User: What surface of the target, a NUDIX domain-containing protein from Gammaproteobacteria, does this nanobody cover?

Target: MSELSPPIRNAARALIVRNQSVLALRKTEGRYALPGGGQAPGENLHQALQRECREEIGCQVSIDTLLTVADYLKPRNSKPGYHRHVVEFLFLCRVDDDYQAHNGPKPDKRQLDVEWLCLDKVSEVDLSPGFLKAVLPHYRRYQHQEATYLGQFDDTEGAT

Starting nanobody: QVQLVESGGGLVQAGGSLRLSCAASGFILVVMNTAWFRRAPGKEREFVAAITALKGKTFYTDSVKGRFTISRDHAKNTVSLQMNSLRPEDTAVYYCAARQPGPGGSPEYQYWGQGTRVTVSA

Here is the predicted structure of the unmutated complex.
């Protein structure tokens, strides 16, 4: 059984959709992630999301609604058998119509660029957390209701 | 707001086939553990088949292996049970159930449909 030792962390993620594509960070080793990241002490989730977006994608976003919340057990590369417990908050967001994808002034260490990833192709890339591969193509099912708690996931289940 | 609705039940002769469907609203079934249960008259509800969130691993009770197939359709947000080589012993109300994935210590399903009746005549 996996060990859970570090404090629970909260992460806010921006789902930004344009022309059937989602704005994503392309990282080293073929990995992808949504803009966003961990909540710092003293921040609310909107503040964390805006700080991360400014740093990673170079703009503020309009935050429309909270779509989903999930518990994600992320494996720790440096501690085999241990997981980092992250509460993932997924917000539907918008960027200005004239926004063009580019790296912000403080990109994540492994971030290569910012690109629009076709929603039809999301299941074919290494997107983290892995459960988003199943959620993102169907995000509209959550858009007009109260935020949905999805349950707990790790990467052993994978997307279909 | 979360609803599961079964359909496809009916009367069929032994040896026949039926396909049950379970449509979901309020959540996406591909991120849920889903299952079919059944209750025969005078008996307790029993597990029939399950499909796990994401990877879609399947499990069957022994009495239906090789005859029943559980599957899901992401686009329609449905889970189906294809029932072949039906026997009178398969007569029951069939229920669709779903639960959020989580720690293995809580196997109970939180969401249930109202059921669809299957009658298999000799």
């Amino acid at each position: 059984m996996s060990e859970l030792s570090p404090p629970i962390r909260n992460a806010a993620r921006a789902l930004i959709v344009r022309n059937q594509s989602v704005l994503a960070l392309r990282k080293t080793e073929g990995r992808y992630a949504l803009p966003g990241g961990g909540q710092a002490p003293g921040e609310n989730l909107h503040q964390a999301l805006q700080r991360e977006c400014r740093e990673e994608i170079g703009c503020q976003v309009s935050i429309d609604t909270l779509l989903t919340v999930a518990d994600y057990l992320k494996p720790r590369n440096s501690k085999p058998g241990y997981h980092r417990h992250v509460v993932e908050f997924l917000f539907l967001c918008r960027v200005d119509d004239d926004y063009q994808a580019h790296n912000g002034p403080k990109p994540d260490k492994r971030q290569l660029d910012v690109e629009w990833l076709c929603l039809d192709k999301v299941s074919e890339v290494d997107l983290s957390p892995g459960f988003l591969k199943a959620v993102l193509p169907h995000y509209r099912r959550y858009q007009h209701q109260e935020a949905t708690y999805l349950g707990q996931f790790d990467d052993t289940e994978g997307a279909t | 707001q979360v609803q599961l609705v079964e359909s496809g039940g009916g009367l069929v002769q032994a040896g026949g086939s039926l396909r049950l469907s379970c449509a979901a609203s309020g959540f996406i079934l591909v991120v849920m553990n889903t299952a079919w249960f059944r209750r025969a008259p005078g008996k307790e509800r029993e597990f029939v088949a399950a499909i796990t969130a994401l990877k879609g691993k399947t499990f069957y009770t022994d009495s239906v292996k090789g005859r029943f197939t559980i599957s899901r359709d992401h686009a329609k947000n449905t889970v189906s049970l294809q029932m072949n080589s039906l026997r009178p012993e398969d007569t029951a109300v069939y229920y669709c159930a779903a639960r959020q994935p989580g720690p293995g210590g809580s196997p109970e399903y939180q969401y249930w449909g109202q059921g669809t009746r299957v009658t298999v005549s000799a």

Reply: It covers mainly the C-terminal region: a helical patch including F131, H138, R141 and Y142, a loop running through Y149 to F153, and a short helix beyond. Both chains are numbered sequentially, without an antibody scheme. Every structure, gain, loss and tie here is computed rather than measured.

User: Is the nanobody mutant I28V+P101T+P103Y a gain or a loss for binding?

Reply: A predicted loss, so the starting design stays. There, I28 in CDR1 rests against the target's H138, R141 and Y142, while P101 and P103 in CDR3 meet its F153 and Q152. The mutant cannot be placed reliably, and no single replacement can be blamed.

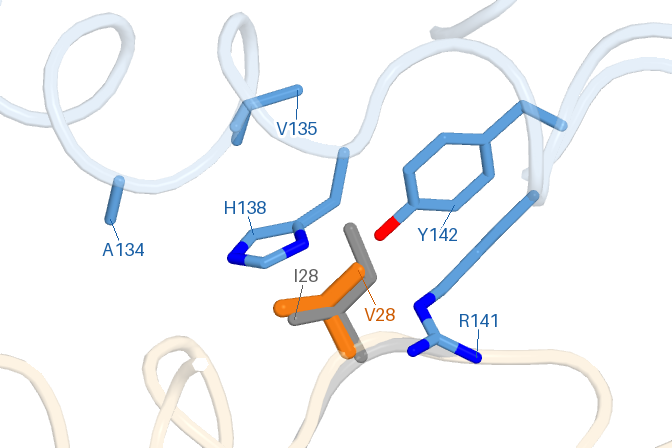
I28V is shown with the old side chain gray, the new one orange, and target residues including H138, R141 and Y142 blue. Here and below, any dashes link polar atoms that lie close in one sampled model; the text follows the consensus of the predictions, so the two can differ.

User: Does I28F bind less well than the starting design?

Reply: Yes, it is predicted to bind less well. Besides its packing, I28 makes a backbone hydrogen bond to the target's Y142. A rigid ring may suit that spot poorly, though the mutant's position is too uncertain to tell.

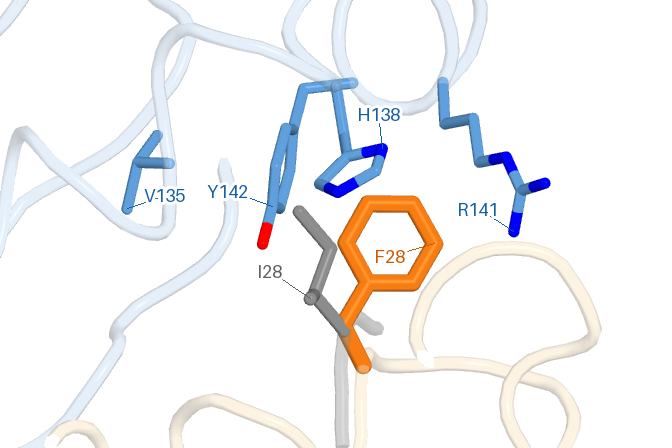
I28F is shown beside target residues V135, H138, R141 and Y142.

User: Does V31Y+P101Q+P103S give the target a stronger partner?

Reply: No, a far weaker one in the predictions, with no dependable binding geometry. The binder's V31 and P101 both lean on the target's F153, so enlarging both might crowd that ring.

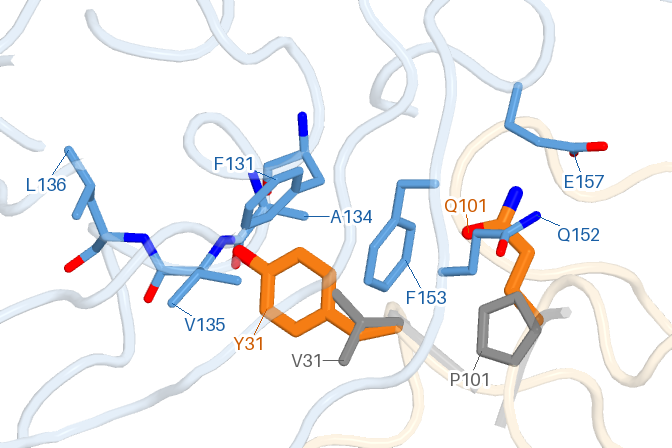
V31Y+P101Q is laid onto the earlier design's pose, near target residues F131, Q152 and F153.

User: Is P101N a gain or a loss?

Reply: A predicted gain, making it the best design so far. N101 keeps proline's backbone pairing with the target's Q152 and its contact with F153, and adds a hydrogen bond to the Q152 backbone. A short amide suits exposed backbone, which plausibly explains the benefit. Elsewhere, the binder's V30 reaches target A134, while its Q100 leaves target G151.

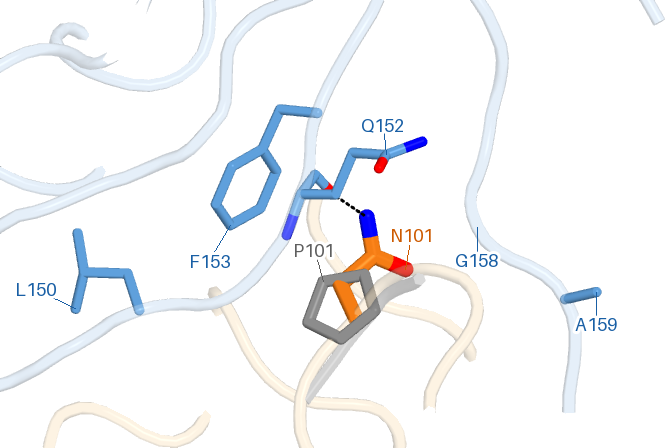
P101N is shown with target residues L150, Q152 and F153.

User: Does adding P103L make it bind less well?

Reply: Yes, far less well, as modelled. P103 lies against the target's Q152, and the leucine mutant has no trustworthy pose, so the contacts leave this drop unexplained.

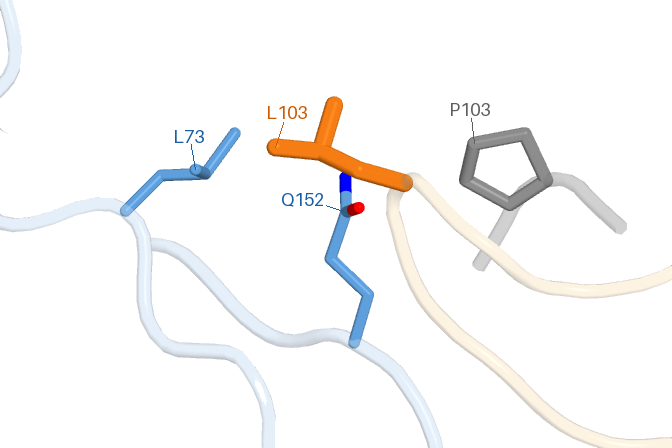
P103L is laid onto the earlier design's pose, beside target residues L73 and Q152.

User: Does N101Y make a stronger partner than the best design so far?

Reply: No, a much weaker one is expected, and its placement is unresolved. Tyrosine removes the amide that bonds to the target's Q152 backbone, and its ring is probably too bulky beside F153.

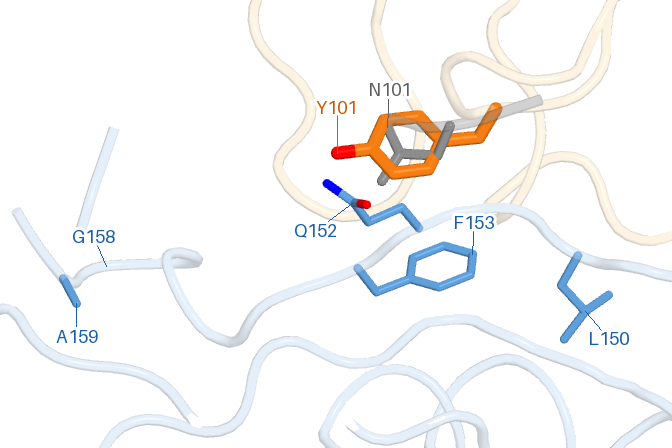
N101Y is shown with target residues L150, Q152 and F153.

User: Is A53G+Q100R+G102R a gain or a loss?

Reply: A large predicted loss. Beforehand, Q100 hydrogen-bonds to the target's Y149 backbone, while A53 and G102 only graze target G158 and Q152. Two long, charged arginines may be hard to fit along this loop, but there is no reliable complex to confirm it.

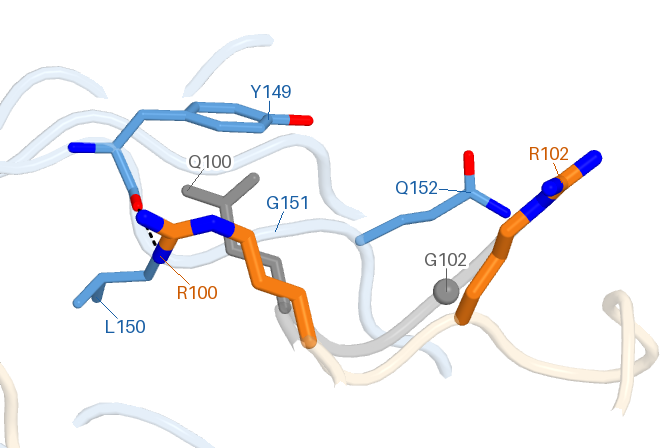
Q100R+G102R is shown along target residues Y149 to Q152.

User: Does I28F+P103L bind less well than the best design so far?

Reply: Yes, less well by prediction. L103 touches the target's L73 as well as Q152, and F28 meets its H138, R141 and Y142. However, the backbone hydrogen bond to Y142 disappears, and the binder's N77 loses R141. Those losses may outweigh the added nonpolar contact.

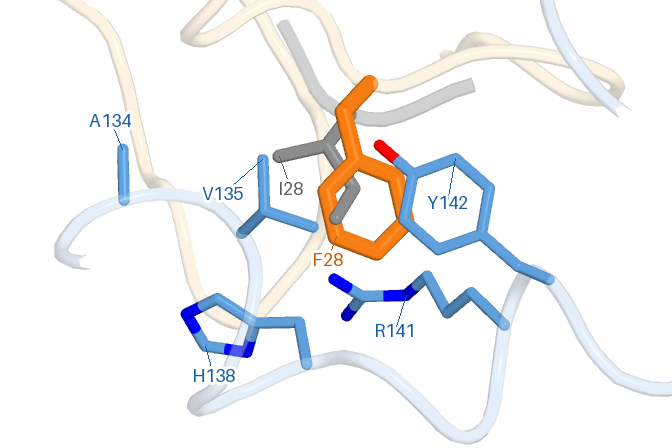
I28F is shown among target residues A134, V135, H138, R141 and Y142.

User: Does L54S+F59Y+N101Q give the target a stronger partner?

Reply: No, a far weaker one is predicted, without a settled pose. In CDR2, L54 covers the target's F131 and F153, and F59 touches its T160. Serine would give up that hydrophobic cover, and glutamine may overshoot the bond N101 makes, but their effects cannot be separated.

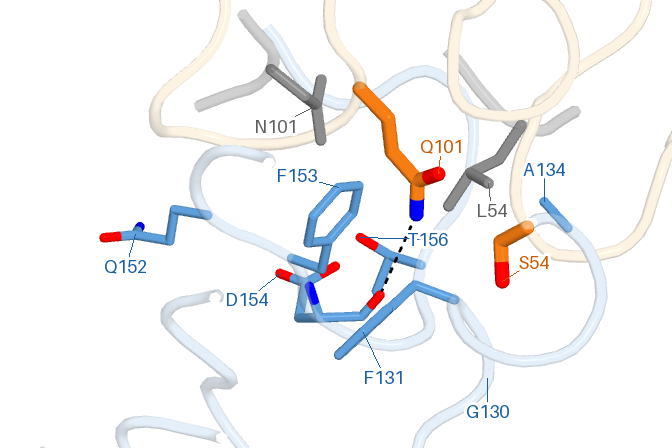
L54S+N101Q is shown with target residues F131, Q152 and F153.

User: Is N101F+P103A a gain or a loss?

Reply: A heavy computed loss, with the binding mode unclear. Phenylalanine cannot reproduce N101's side-chain hydrogen bond to the target's Q152, and alanine offers that residue less surface than proline. The earlier tyrosine result suggests the ring is at least partly responsible.

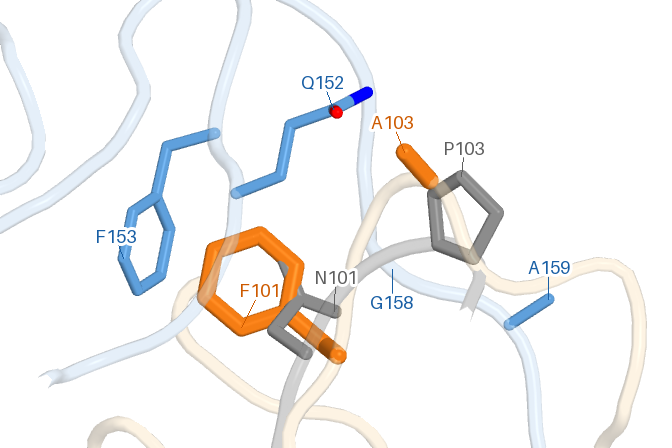
N101F+P103A is laid onto the earlier design's pose, near target residues Q152 and F153.

User: Does N33V+L54R bind less well than the best design so far?

Reply: Yes, far less well in the model, which finds no convincing arrangement. N33 has no lasting target contact, whereas L54 sits on the target's F131 and F153. A charge may be unwelcome there, although N33V could also disturb the nanobody itself.

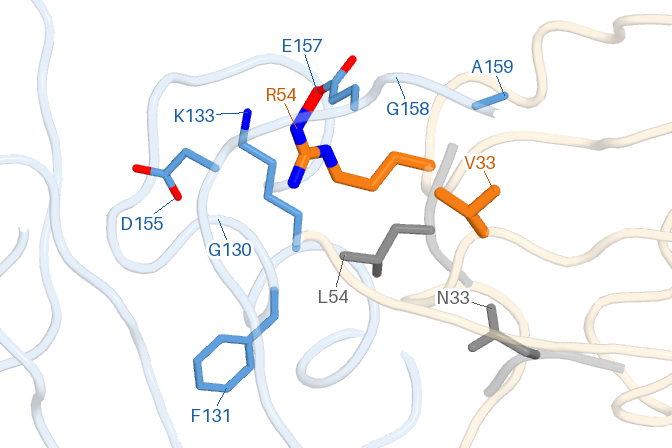
N33V+L54R is shown with target residues including F131, K133 and E157.

User: Does G104R make a stronger partner?

Reply: No, a roughly equivalent one by prediction, so it is not kept. G104 makes no consistent contact, and arginine merely brushes the target's M1. Meanwhile, the binder's I28 loses its backbone hydrogen bond to target Y142.

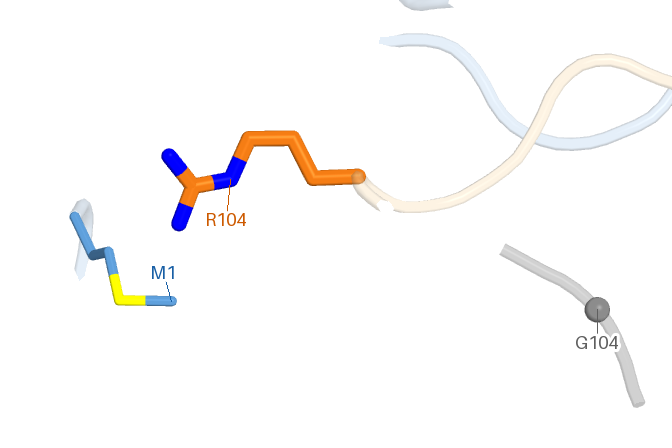
G104R is shown near the target's M1, with the old binder laid onto the new pose.

User: Is Q100P+G102S a gain or a loss?

Reply: A predicted gain, and both join N101 in the best design so far. P100 gives up glutamine's hydrogen bond but stays against the target's Y149, while S102 loses glycine's faint touch on Q152. N101 gains backbone pairing with target L150, and the binder's H74 and N77 hydrogen-bond to the target's A134 backbone and R141, respectively. Its V30 and P103 lose their packing. Proline may stiffen CDR3 in a shape that pairs well, though neither replacement is tested alone.

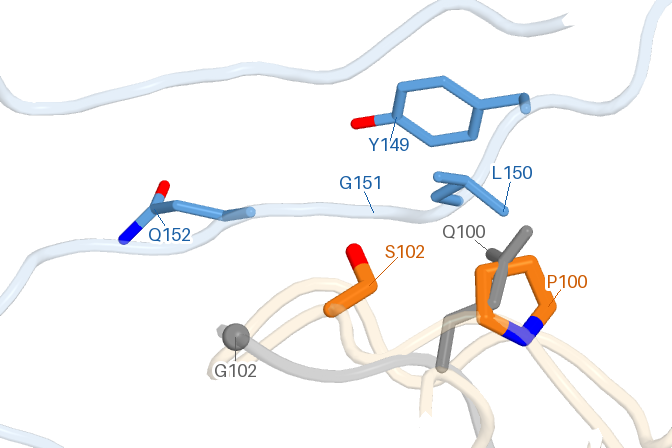
Q100P+G102S is shown along target residues Y149 to Q152.

User: On this background, does I28F bind less well?

Reply: Yes, far less well, as computed. F28 keeps the contacts with target H138 and Y142 but loses V135, and the new hydrogen bonds from the binder's H74 and N77 vanish. The ring may push the neighbouring framework away from the helix.

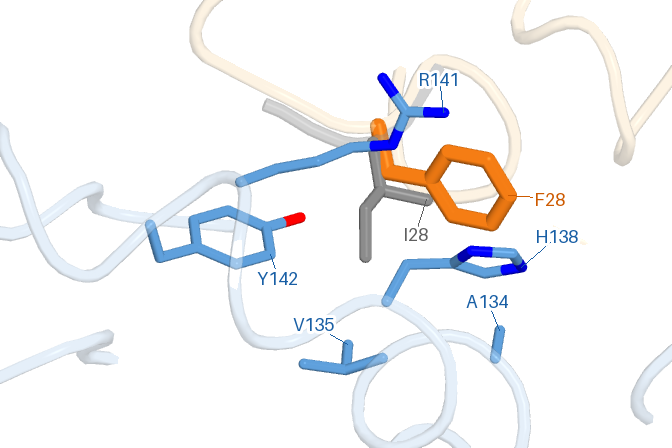
I28F is shown against target residues A134, V135, H138, R141 and Y142.

User: Does M32F+P103L+G104R give the target a stronger partner than the best design so far?

Reply: Yes, a far stronger one is predicted, and all three are kept. Where M32 skims the target's L150, F32 settles against T148 and L150. Where P103 skims target Q152, L103 nestles among L73, Q152, F153, D154 and E157. R104 rests on the target's M1.

CDR1 also trades contacts: F27 gains target T68, T148 and L150, G26 and I28 lose their backbone hydrogen bonds, and I28 leaves target V135. Broader hydrophobic burial probably outweighs those losses. Earlier, P103L alone is strongly unfavorable and G104R neutral, so context seems to matter, and no single replacement earns the credit.

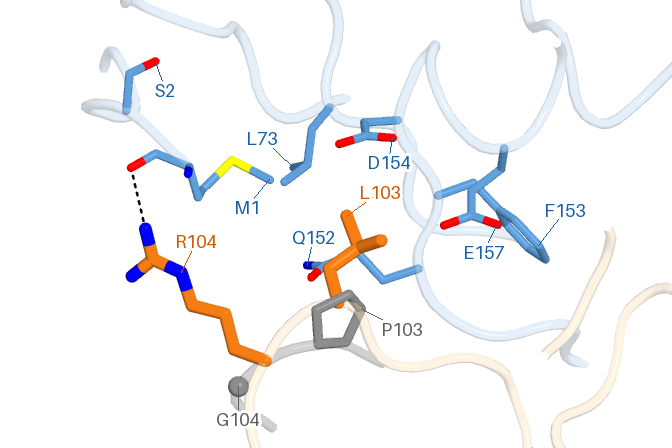
P103L+G104R is shown near target residues M1, L73, Q152 and F153, with the old binder laid onto the new pose.

User: Which design is best overall?

Reply: The one carrying M32F+Q100P+P101N+G102S+P103L+G104R. It is predicted to bind far better than the start, with a confidently modelled interface.

Its sequence is: QVQLVESGGGLVQAGGSLRLSCAASGFILVVFNTAWFRRAPGKEREFVAAITALKGKTFYTDSVKGRFTISRDHAKNTVSLQMNSLRPEDTAVYYCAARPNSLRGSPEYQYWGQGTRVTVSA

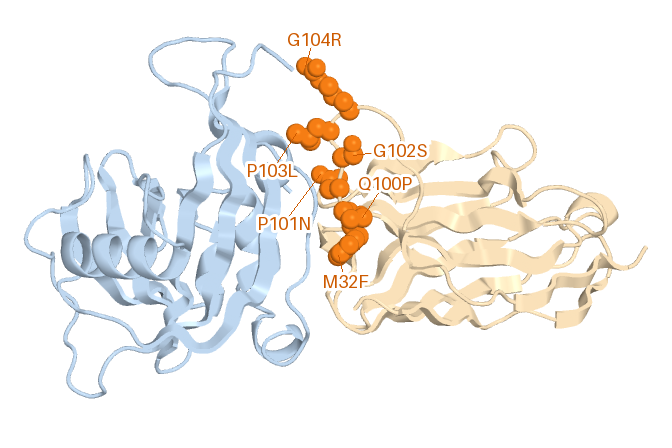
The whole final complex shows the target pale blue, the binder pale orange, and side chains differing from the start as orange spheres.

User: What does this target want from a binder?

Reply: The predictions favor backbone pairing with the target's L150 and Q152, surrounded by nonpolar packing. At binder position 101 they favor asparagine, whose short amide adds a hydrogen bond. Around it, the binder's V31 and L54 cover target F153, with L54 also on F131. Its P100 meets Y149, and its aromatic F27 and F32 cover T148 and L150. Leucine at 103 is favored only in the company of F32, P100, S102 and R104.

They disfavor phenylalanine at binder position 28, where isoleucine does better on every background tried, and aromatic rings at 101. Polar or charged residues at 54, tyrosine at 31, and arginines at 100 and 102 also look unfavorable, though that evidence comes only from combined replacements.